# Designing a minibinder against a bacterial 4Fe-4S dicluster protein

The target is a bacterial 4Fe-4S dicluster domain-containing protein.

Target sequence: MAAFKERPTDLQNHDYPKITIFSDWCKRCGICVAFCPKKVLAMDQDRKVYVQSRENCIACHMCELRCPDFAINVEEGRTISATGEKGA

Starting binder sequence: SEIEEQAEEIVRIASSMYRKTKSTSSEKERLRIERKHRRKFRRRLLILQKEYGYSISSLRSIMYNFYAAYKLSPETLMEEVLSILQN

Co-folded model of the target and the binder:
């Protein structure tokens, strides 16, 4: 195996949408948690938002659209976007 | 200048989003347009924070002006954004 261009773990990591939370921008309002139809996001005891079930994300982007502080980003995974590259 | 260019892009993104969503009757298409513009805007905020060193307070002031763009002229919005970035 001279080439490592295709690794199963890399593909598996990219199969699901990637959710990024910029916690220093976040005001802990909970809007993104409330609007997530698949309960992908949750809040801890300190109202900090975290990803509890990334595999359930359907890339609907509601959390991005509703965050008043622009503190959350969702990138589609390979299975939603295209065969190995994100479509426009 | 670089700061003026950043302000111009911010104003363009915000004003374009409201213009395009106002002229679109499809909710699905409005959400697609809004998502695209909000992502561009967030990318600009990240540049301002990471590359230009702007504080969270300044970024939040710019975020407020993004939401104000539905009622402010692009010229007024430009004046407000420049004021924030030049202080």
């Amino acid at each position: 195996m001279a080439a490592f261009k295709e690794r199963p773990t890399d593909l598996q990591n990219h199969d699901y949408p990637k959710i990024t939370i910029f916690s220093d921008w976040c005001k802990r309002c909970g809007i993104c948690v409330a609007f997530c139809p698949k309960k992908v996001l949750a809040m801890d005891q300190d109202r900090k938002v975290y990803v509890q079930s990334r595999e359930n994300c359907i890339a609907c982007h509601m959390c991005e659209l509703r965050c008043p502080d622009f503190a959350i980003n969702v990138e589609e995974g390979r299975t939603i976007s295209a065969t190995g590259e994100k479509g426009a | 200048s670089e700061i003026e260019e950043q302000a111009e892009e911010i104003v363009r993104i915000a004003s374009s989003m409201y213009r395009k969503t106002k002229s679109t009757s499809s909710e699905k298409e409005r959400l697609r347009i809004e998502r695209k513009h909000r992502r561009k805007f967030r990318r600009r905020l990240l540049i301002l924070q990471k590359e230009y060193g702007y504080s969270i307070s300044s970024l939040r002031s710019i975020m407020y002006n993004f939401y104000a763009a539905y009622k402010l002229s692009p010229e007024t919005l430009m004046e407000e954004v420049l004021s924030i970035l030049q202080n």

Every structure and outcome here is a computer prediction, not a laboratory measurement.

## Around the target's W25 and F70

In helix 2 of the starting binder, F41 rests on target F70, and L46 on target F22 and W25. Is F41N with L46I a gain, a loss or neutral for binding?

A large predicted loss against the reference, meaning the best design so far. No reliable bound arrangement emerges, so contacts cannot explain the result or divide the blame.

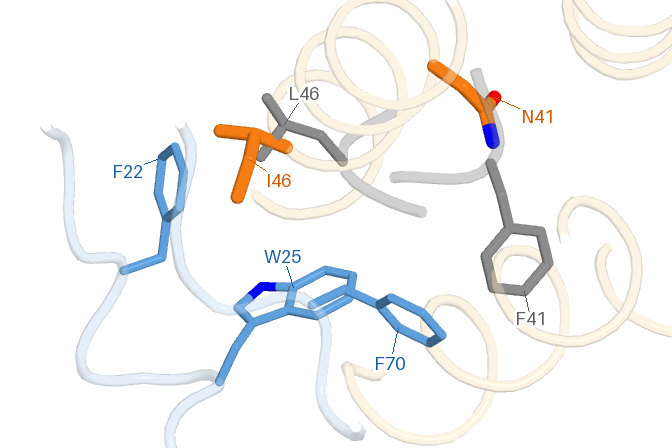
F41N and L46I near target F22, W25 and F70, with old side chains gray, new ones orange and target residues blue. Dashes in these pictures mark polar contacts in a single prediction; a bond that most other predictions lack is treated as absent in the text.

Binder M63, in helix 3, lies against target W25, D69 and F70. Which binds more strongly, M63K or the reference?

The reference, by prediction. Lysine keeps those neighbours and hydrogen-bonds to D69's backbone, but binder R60 loses its bond to the backbone of target W25. A charge between two aromatic rings probably costs more than the new bond repays.

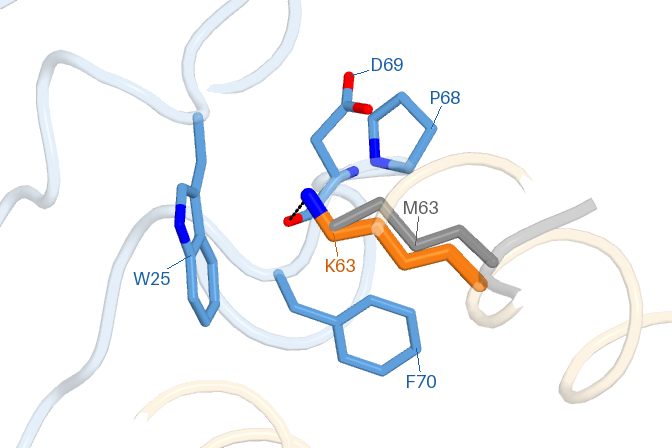
M63K beside target W25, P68, D69 and F70.

Binder R38, in helix 2, hydrogen-bonds to the backbone of target E64 and C67 and touches L65 and F70. How does R38K affect complex formation?

It is predicted to favour it, and R38K enters the reference. Lysine bonds to the backbone of target L65 and still touches F70, while binder R42 gains a bond to F70's backbone. The smaller charged tip may let helix 2 settle better.

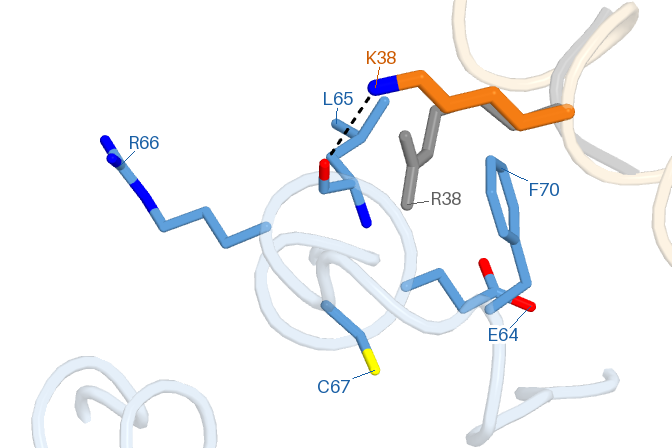
R38K with target E64, L65, R66, C67 and F70.

## Helix 3 near the target's W25

Binder I56 sits against target W25. Is I56K a poorer binder than the reference?

Yes, it is predicted to be far poorer. Lysine leaves W25 and only grazes target D24, and binder R60 comes away from target K27. A nearby acid apparently cannot make up for lost nonpolar cover on the tryptophan.

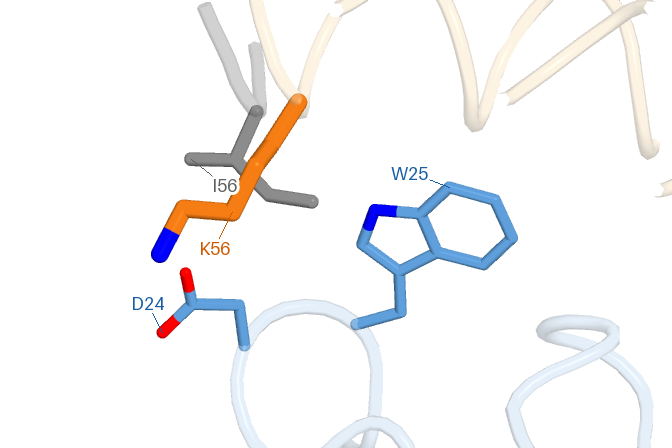
I56K near target D24 and W25.

Binder R60 bonds to the backbone of target W25, forms a salt bridge with D69 and lies against the like-charged K27. Does R60K help, hurt or do neither?

It hurts the predicted binding badly. Lysine keeps the backbone bond and touches W25, but the salt bridge goes. Binder R39 gains a bond to target H61, while binder L45 and L59 slip off target F70 and W25, respectively. Arginine's longer, forked end seems necessary to hold several partners at once.

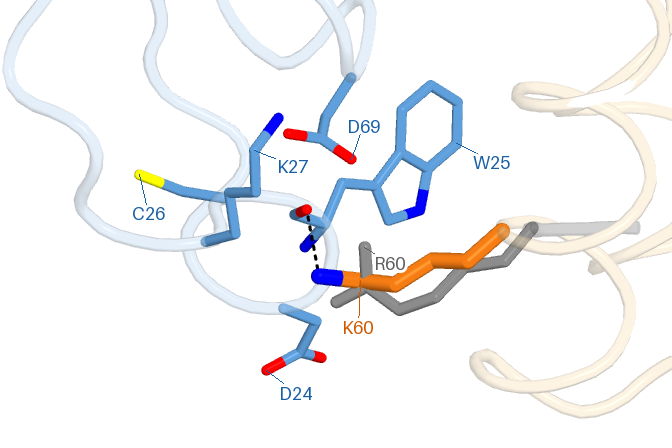
R60K among target D24, W25, C26, K27 and D69.

Binder F41 touches target F70, and binder I56 touches target W25. Is F41L with I56V likely to hurt the interaction?

Yes, the predicted harm is large. Both smaller residues keep their partners, but binder L45 loses target F70. Trimming probably loosens the packing, though neither replacement is tested alone.

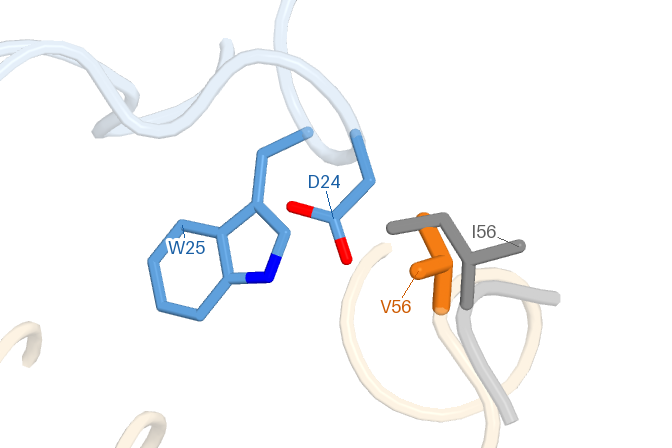
I56V near target D24 and W25.

## The edges at the target's H61 and P68

Binder R35, in helix 2, touches and hydrogen-bonds to target H61 and forms a salt bridge with E76. Binder Y67, in helix 3, rests on target P68 and F70. Is R35L with Y67R a gain, a loss or neutral?

A predicted gain, and both replacements join the reference. Leucine lies across target H61, E64 and L65, and binder R39 now bonds to H61. The new R67 keeps tyrosine's neighbours and bonds to P68's backbone. Broader nonpolar contact may outweigh an exposed salt bridge, but neither replacement can be credited alone.

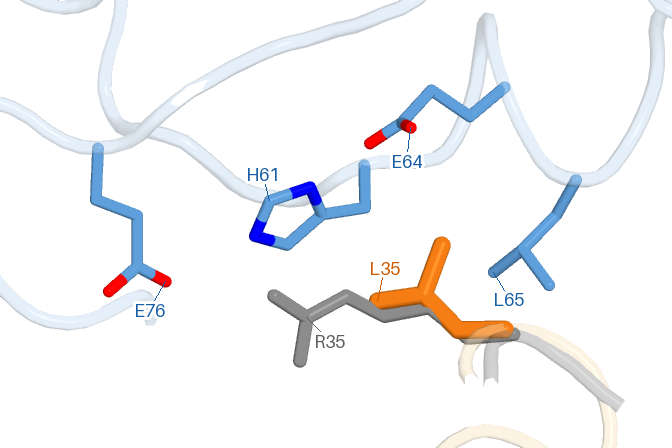
R35L with target H61, E64, L65 and E76.

Binder R67 bonds to the backbone of target P68 and touches P68 and F70. Which binds more strongly, R67N or the reference?

Neither; they look equivalent in the prediction, so R67 stays. Asparagine keeps the bond and the F70 contact but no longer lies against P68, and binder E34 picks up target L65. A positive charge seems unnecessary here.

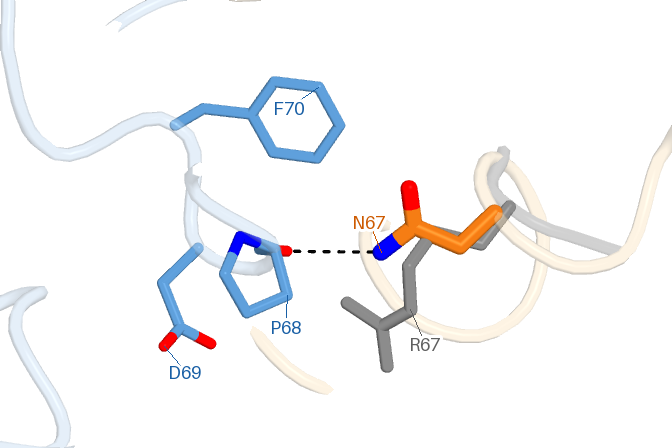
R67N beside target P68, D69 and F70.

## Along helix 3

Binder F66 rests against target F70. What does F66L do to complex formation?

It is predicted to disfavour it strongly. Leucine still reaches F70, and binder K38 gains contacts with target E64, L65 and C67, but binder R60 loses target K27 and its salt bridge to D69. The full ring may be needed to position helix 3.

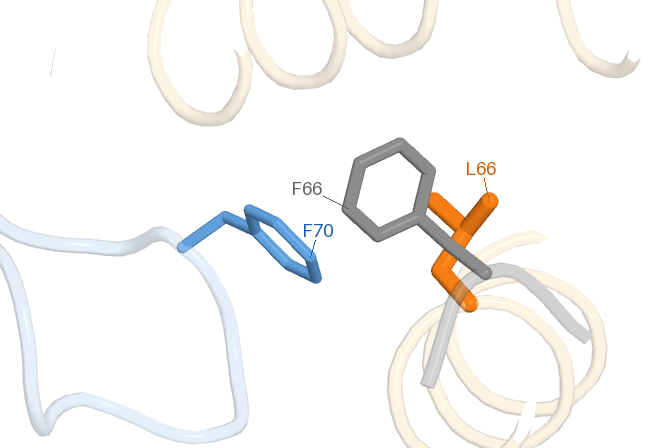
F66L next to target F70.

Is F66S, another replacement of that ring against target F70, a poorer binder than the reference?

Yes, far poorer by prediction. Serine makes no lasting target contact, and binder R67 also loses F70. Together with the leucine result, this suggests a need for aromatic bulk.

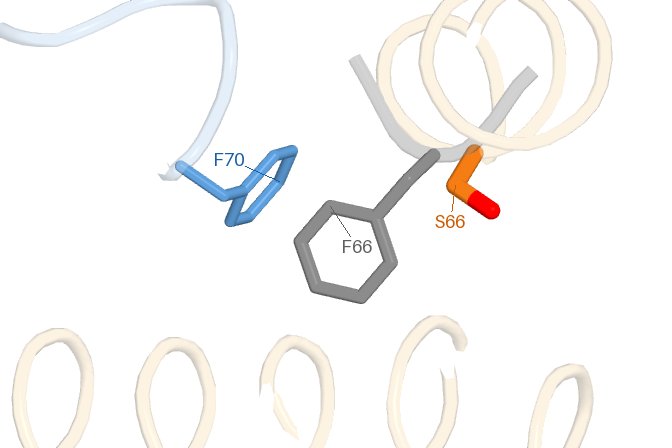
F66S next to target F70.

Binder L59 touches target W25. Does L59I help, hurt or do neither?

It is predicted to be neutral, and L59 stays. Isoleucine keeps the contact, and binder R60 now also leans on W25. A different branching pattern seems tolerable at the same size and nonpolar character.

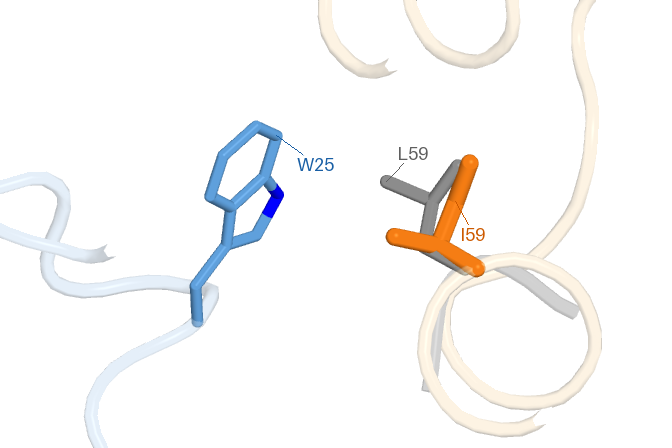
L59I beside target W25.

Binder N65 has no consistent contact with the target. Is N65L likely to hurt the interaction?

No, the predicted interaction stays about the same, and the reference keeps N65. Leucine does not engage the target either, which probably explains why its nonpolar surface adds nothing.

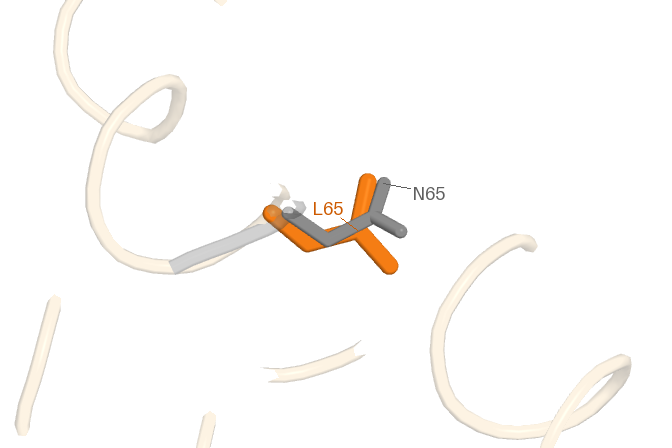
N65L, with no target residue close enough to draw.

## Along helix 2

Binder F41 lies against target F70. Is F41Y a gain, a loss or neutral?

A predicted loss. Tyrosine still touches F70, and binder K38 gains bonds to the backbone of target E64 and C67. However, binder R67 no longer rests on target P68 or F70, and binder Q49 loses its bond to target D24. The added hydroxyl may disturb a closely fitted pocket.

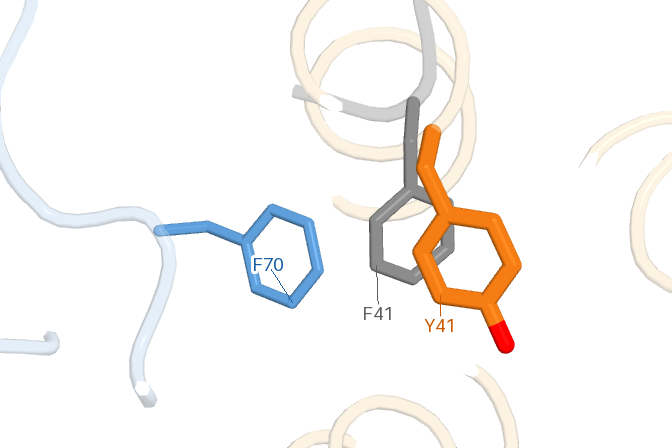
F41Y next to target F70.

Binder K38 bonds to the backbone of target L65 and touches F70. Which binds more strongly, K38F or the reference?

The reference is predicted to. Phenylalanine touches target L65 and F70, and binder R67 gains a bond to the backbone of target C67, but the ring cannot supply lysine's hydrogen bond. This spot seems to prefer a slender donor.

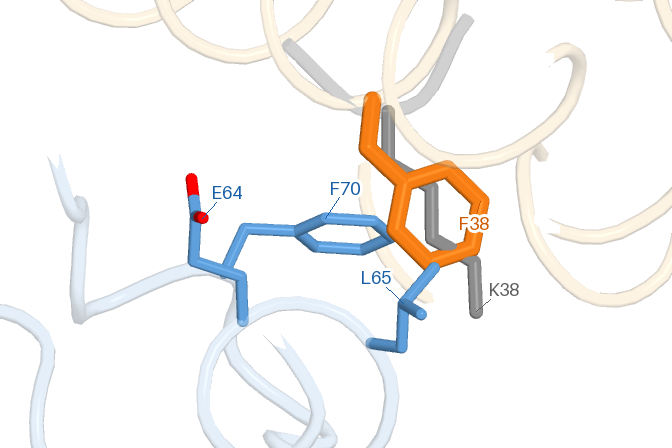
K38F with target E64, L65 and F70.

Binder R42 touches target F22, W25 and N73, forms a salt bridge with E64, and bonds to N73 and the backbone of F70 and I72. Binder L46 covers target F22 and W25. How does R42N with L46E affect complex formation?

It is predicted to disfavour it. Asparagine retains only the F70 backbone bond, while glutamate keeps leucine's neighbours. Binder R39 loses its bond to target H61, and binder I56 picks up target D24. The shrunken network or the charge beside two rings could be responsible.

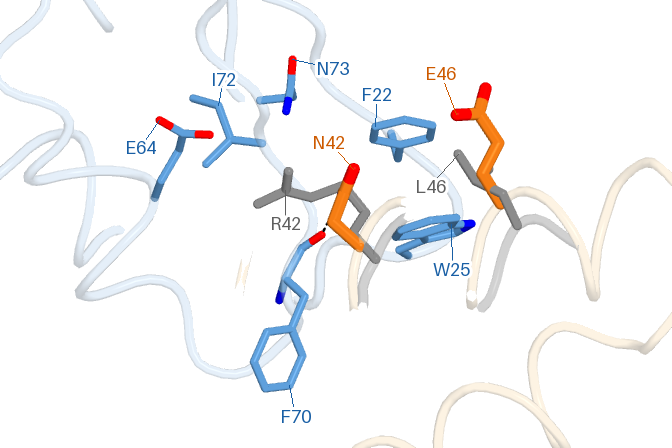
R42N and L46E among target F22, W25, E64, F70, I72 and N73.

Is F41I, which replaces the binder's ring against target F70, a poorer binder than the reference?

Yes, by prediction. Isoleucine still meets F70, but binder R67 loses that contact and binder R60 loses its salt bridge to target D69. Phenylalanine's shape appears to matter as well as its nonpolar character.

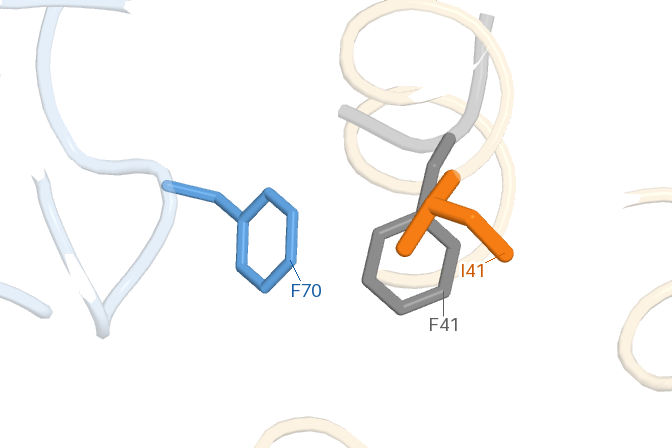
F41I next to target F70.

Binder F41 and R67 both touch target F70, and R67 also rests on target P68 and bonds to its backbone. Does F41S with R67L help, hurt or do neither?

It hurts greatly in the prediction. Serine makes no stable contact, and leucine keeps both neighbours without the bond. Binder R60 gains packing against target D69, but binder L46 loses target F22 and binder Q49 its bond to target D24. The result fits the other trials at position 41, although R67L may contribute.

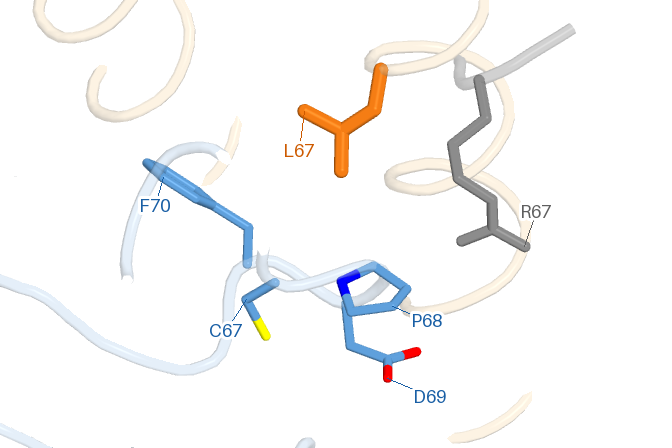
R67L with target C67, P68, D69 and F70.

Binder L45 spans target W25 and F70. Is L45K likely to hurt the interaction?

Yes, it is predicted to hurt severely. Lysine keeps W25 and bonds to the backbone of target D69, but leaves F70. Binder I56 and L59 both lose W25, and binder Q49 loses its bond to target D24. As with M63K, a charge probably disrupts the nonpolar centre.

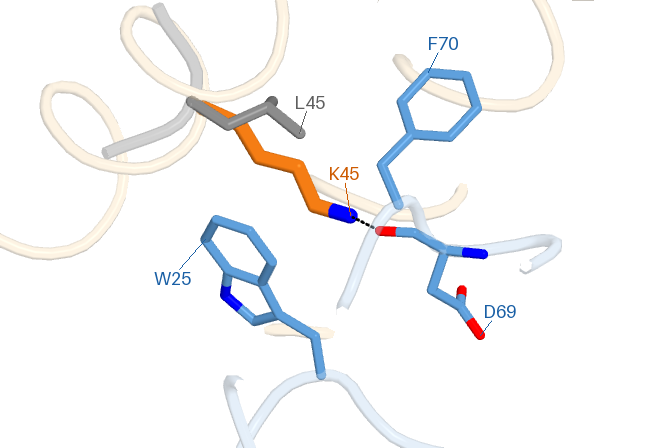
L45K beside target W25, D69 and F70.

## What this target wants

The best design carries R35L, R38K and Y67R. It is predicted to bind far better than the start, with a confidently modelled interface.

Final binder sequence: SEIEEQAEEIVRIASSMYRKTKSTSSEKERLRIELKHKRKFRRRLLILQKEYGYSISSLRSIMYNFRAAYKLSPETLMEEVLSILQN

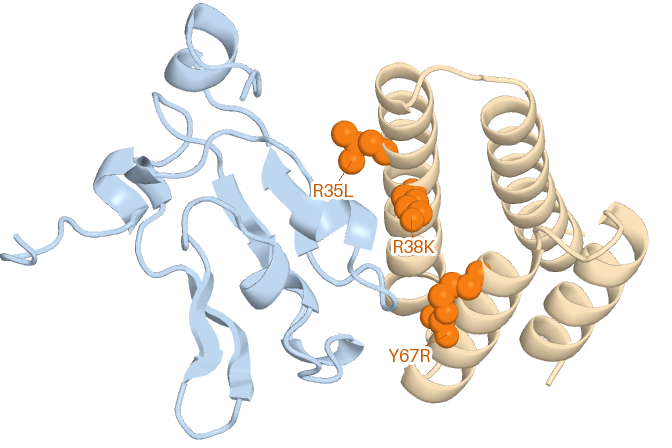
The final complex, with the target pale blue, the binder pale orange and side chains that differ from the start as orange spheres.

The predictions favour close nonpolar packing around target W25 and F70. On the binder, that means phenylalanine at 41 and 66, L45 and M63 spanning both rings, isoleucine at 56, and leucine or isoleucine at 59. Binder L46 also covers target F22, though it is never replaced alone.

Around this centre, they favour binder R60 reaching target D69, and lysine at binder position 38 bonding to the target's backbone. Binder R42 holds a wide polar network, although its contribution is not isolated. The best design also places binder L35 across target H61, E64 and L65, while arginine and asparagine serve about equally at binder position 67.

The predictions argue against lysine at binder positions 45, 56, 60 and 63, against shrinking either phenylalanine, and against adding a hydroxyl at 41. New hydrogen bonds do not appear to compensate for disturbing the packing around the target's W25 and F70.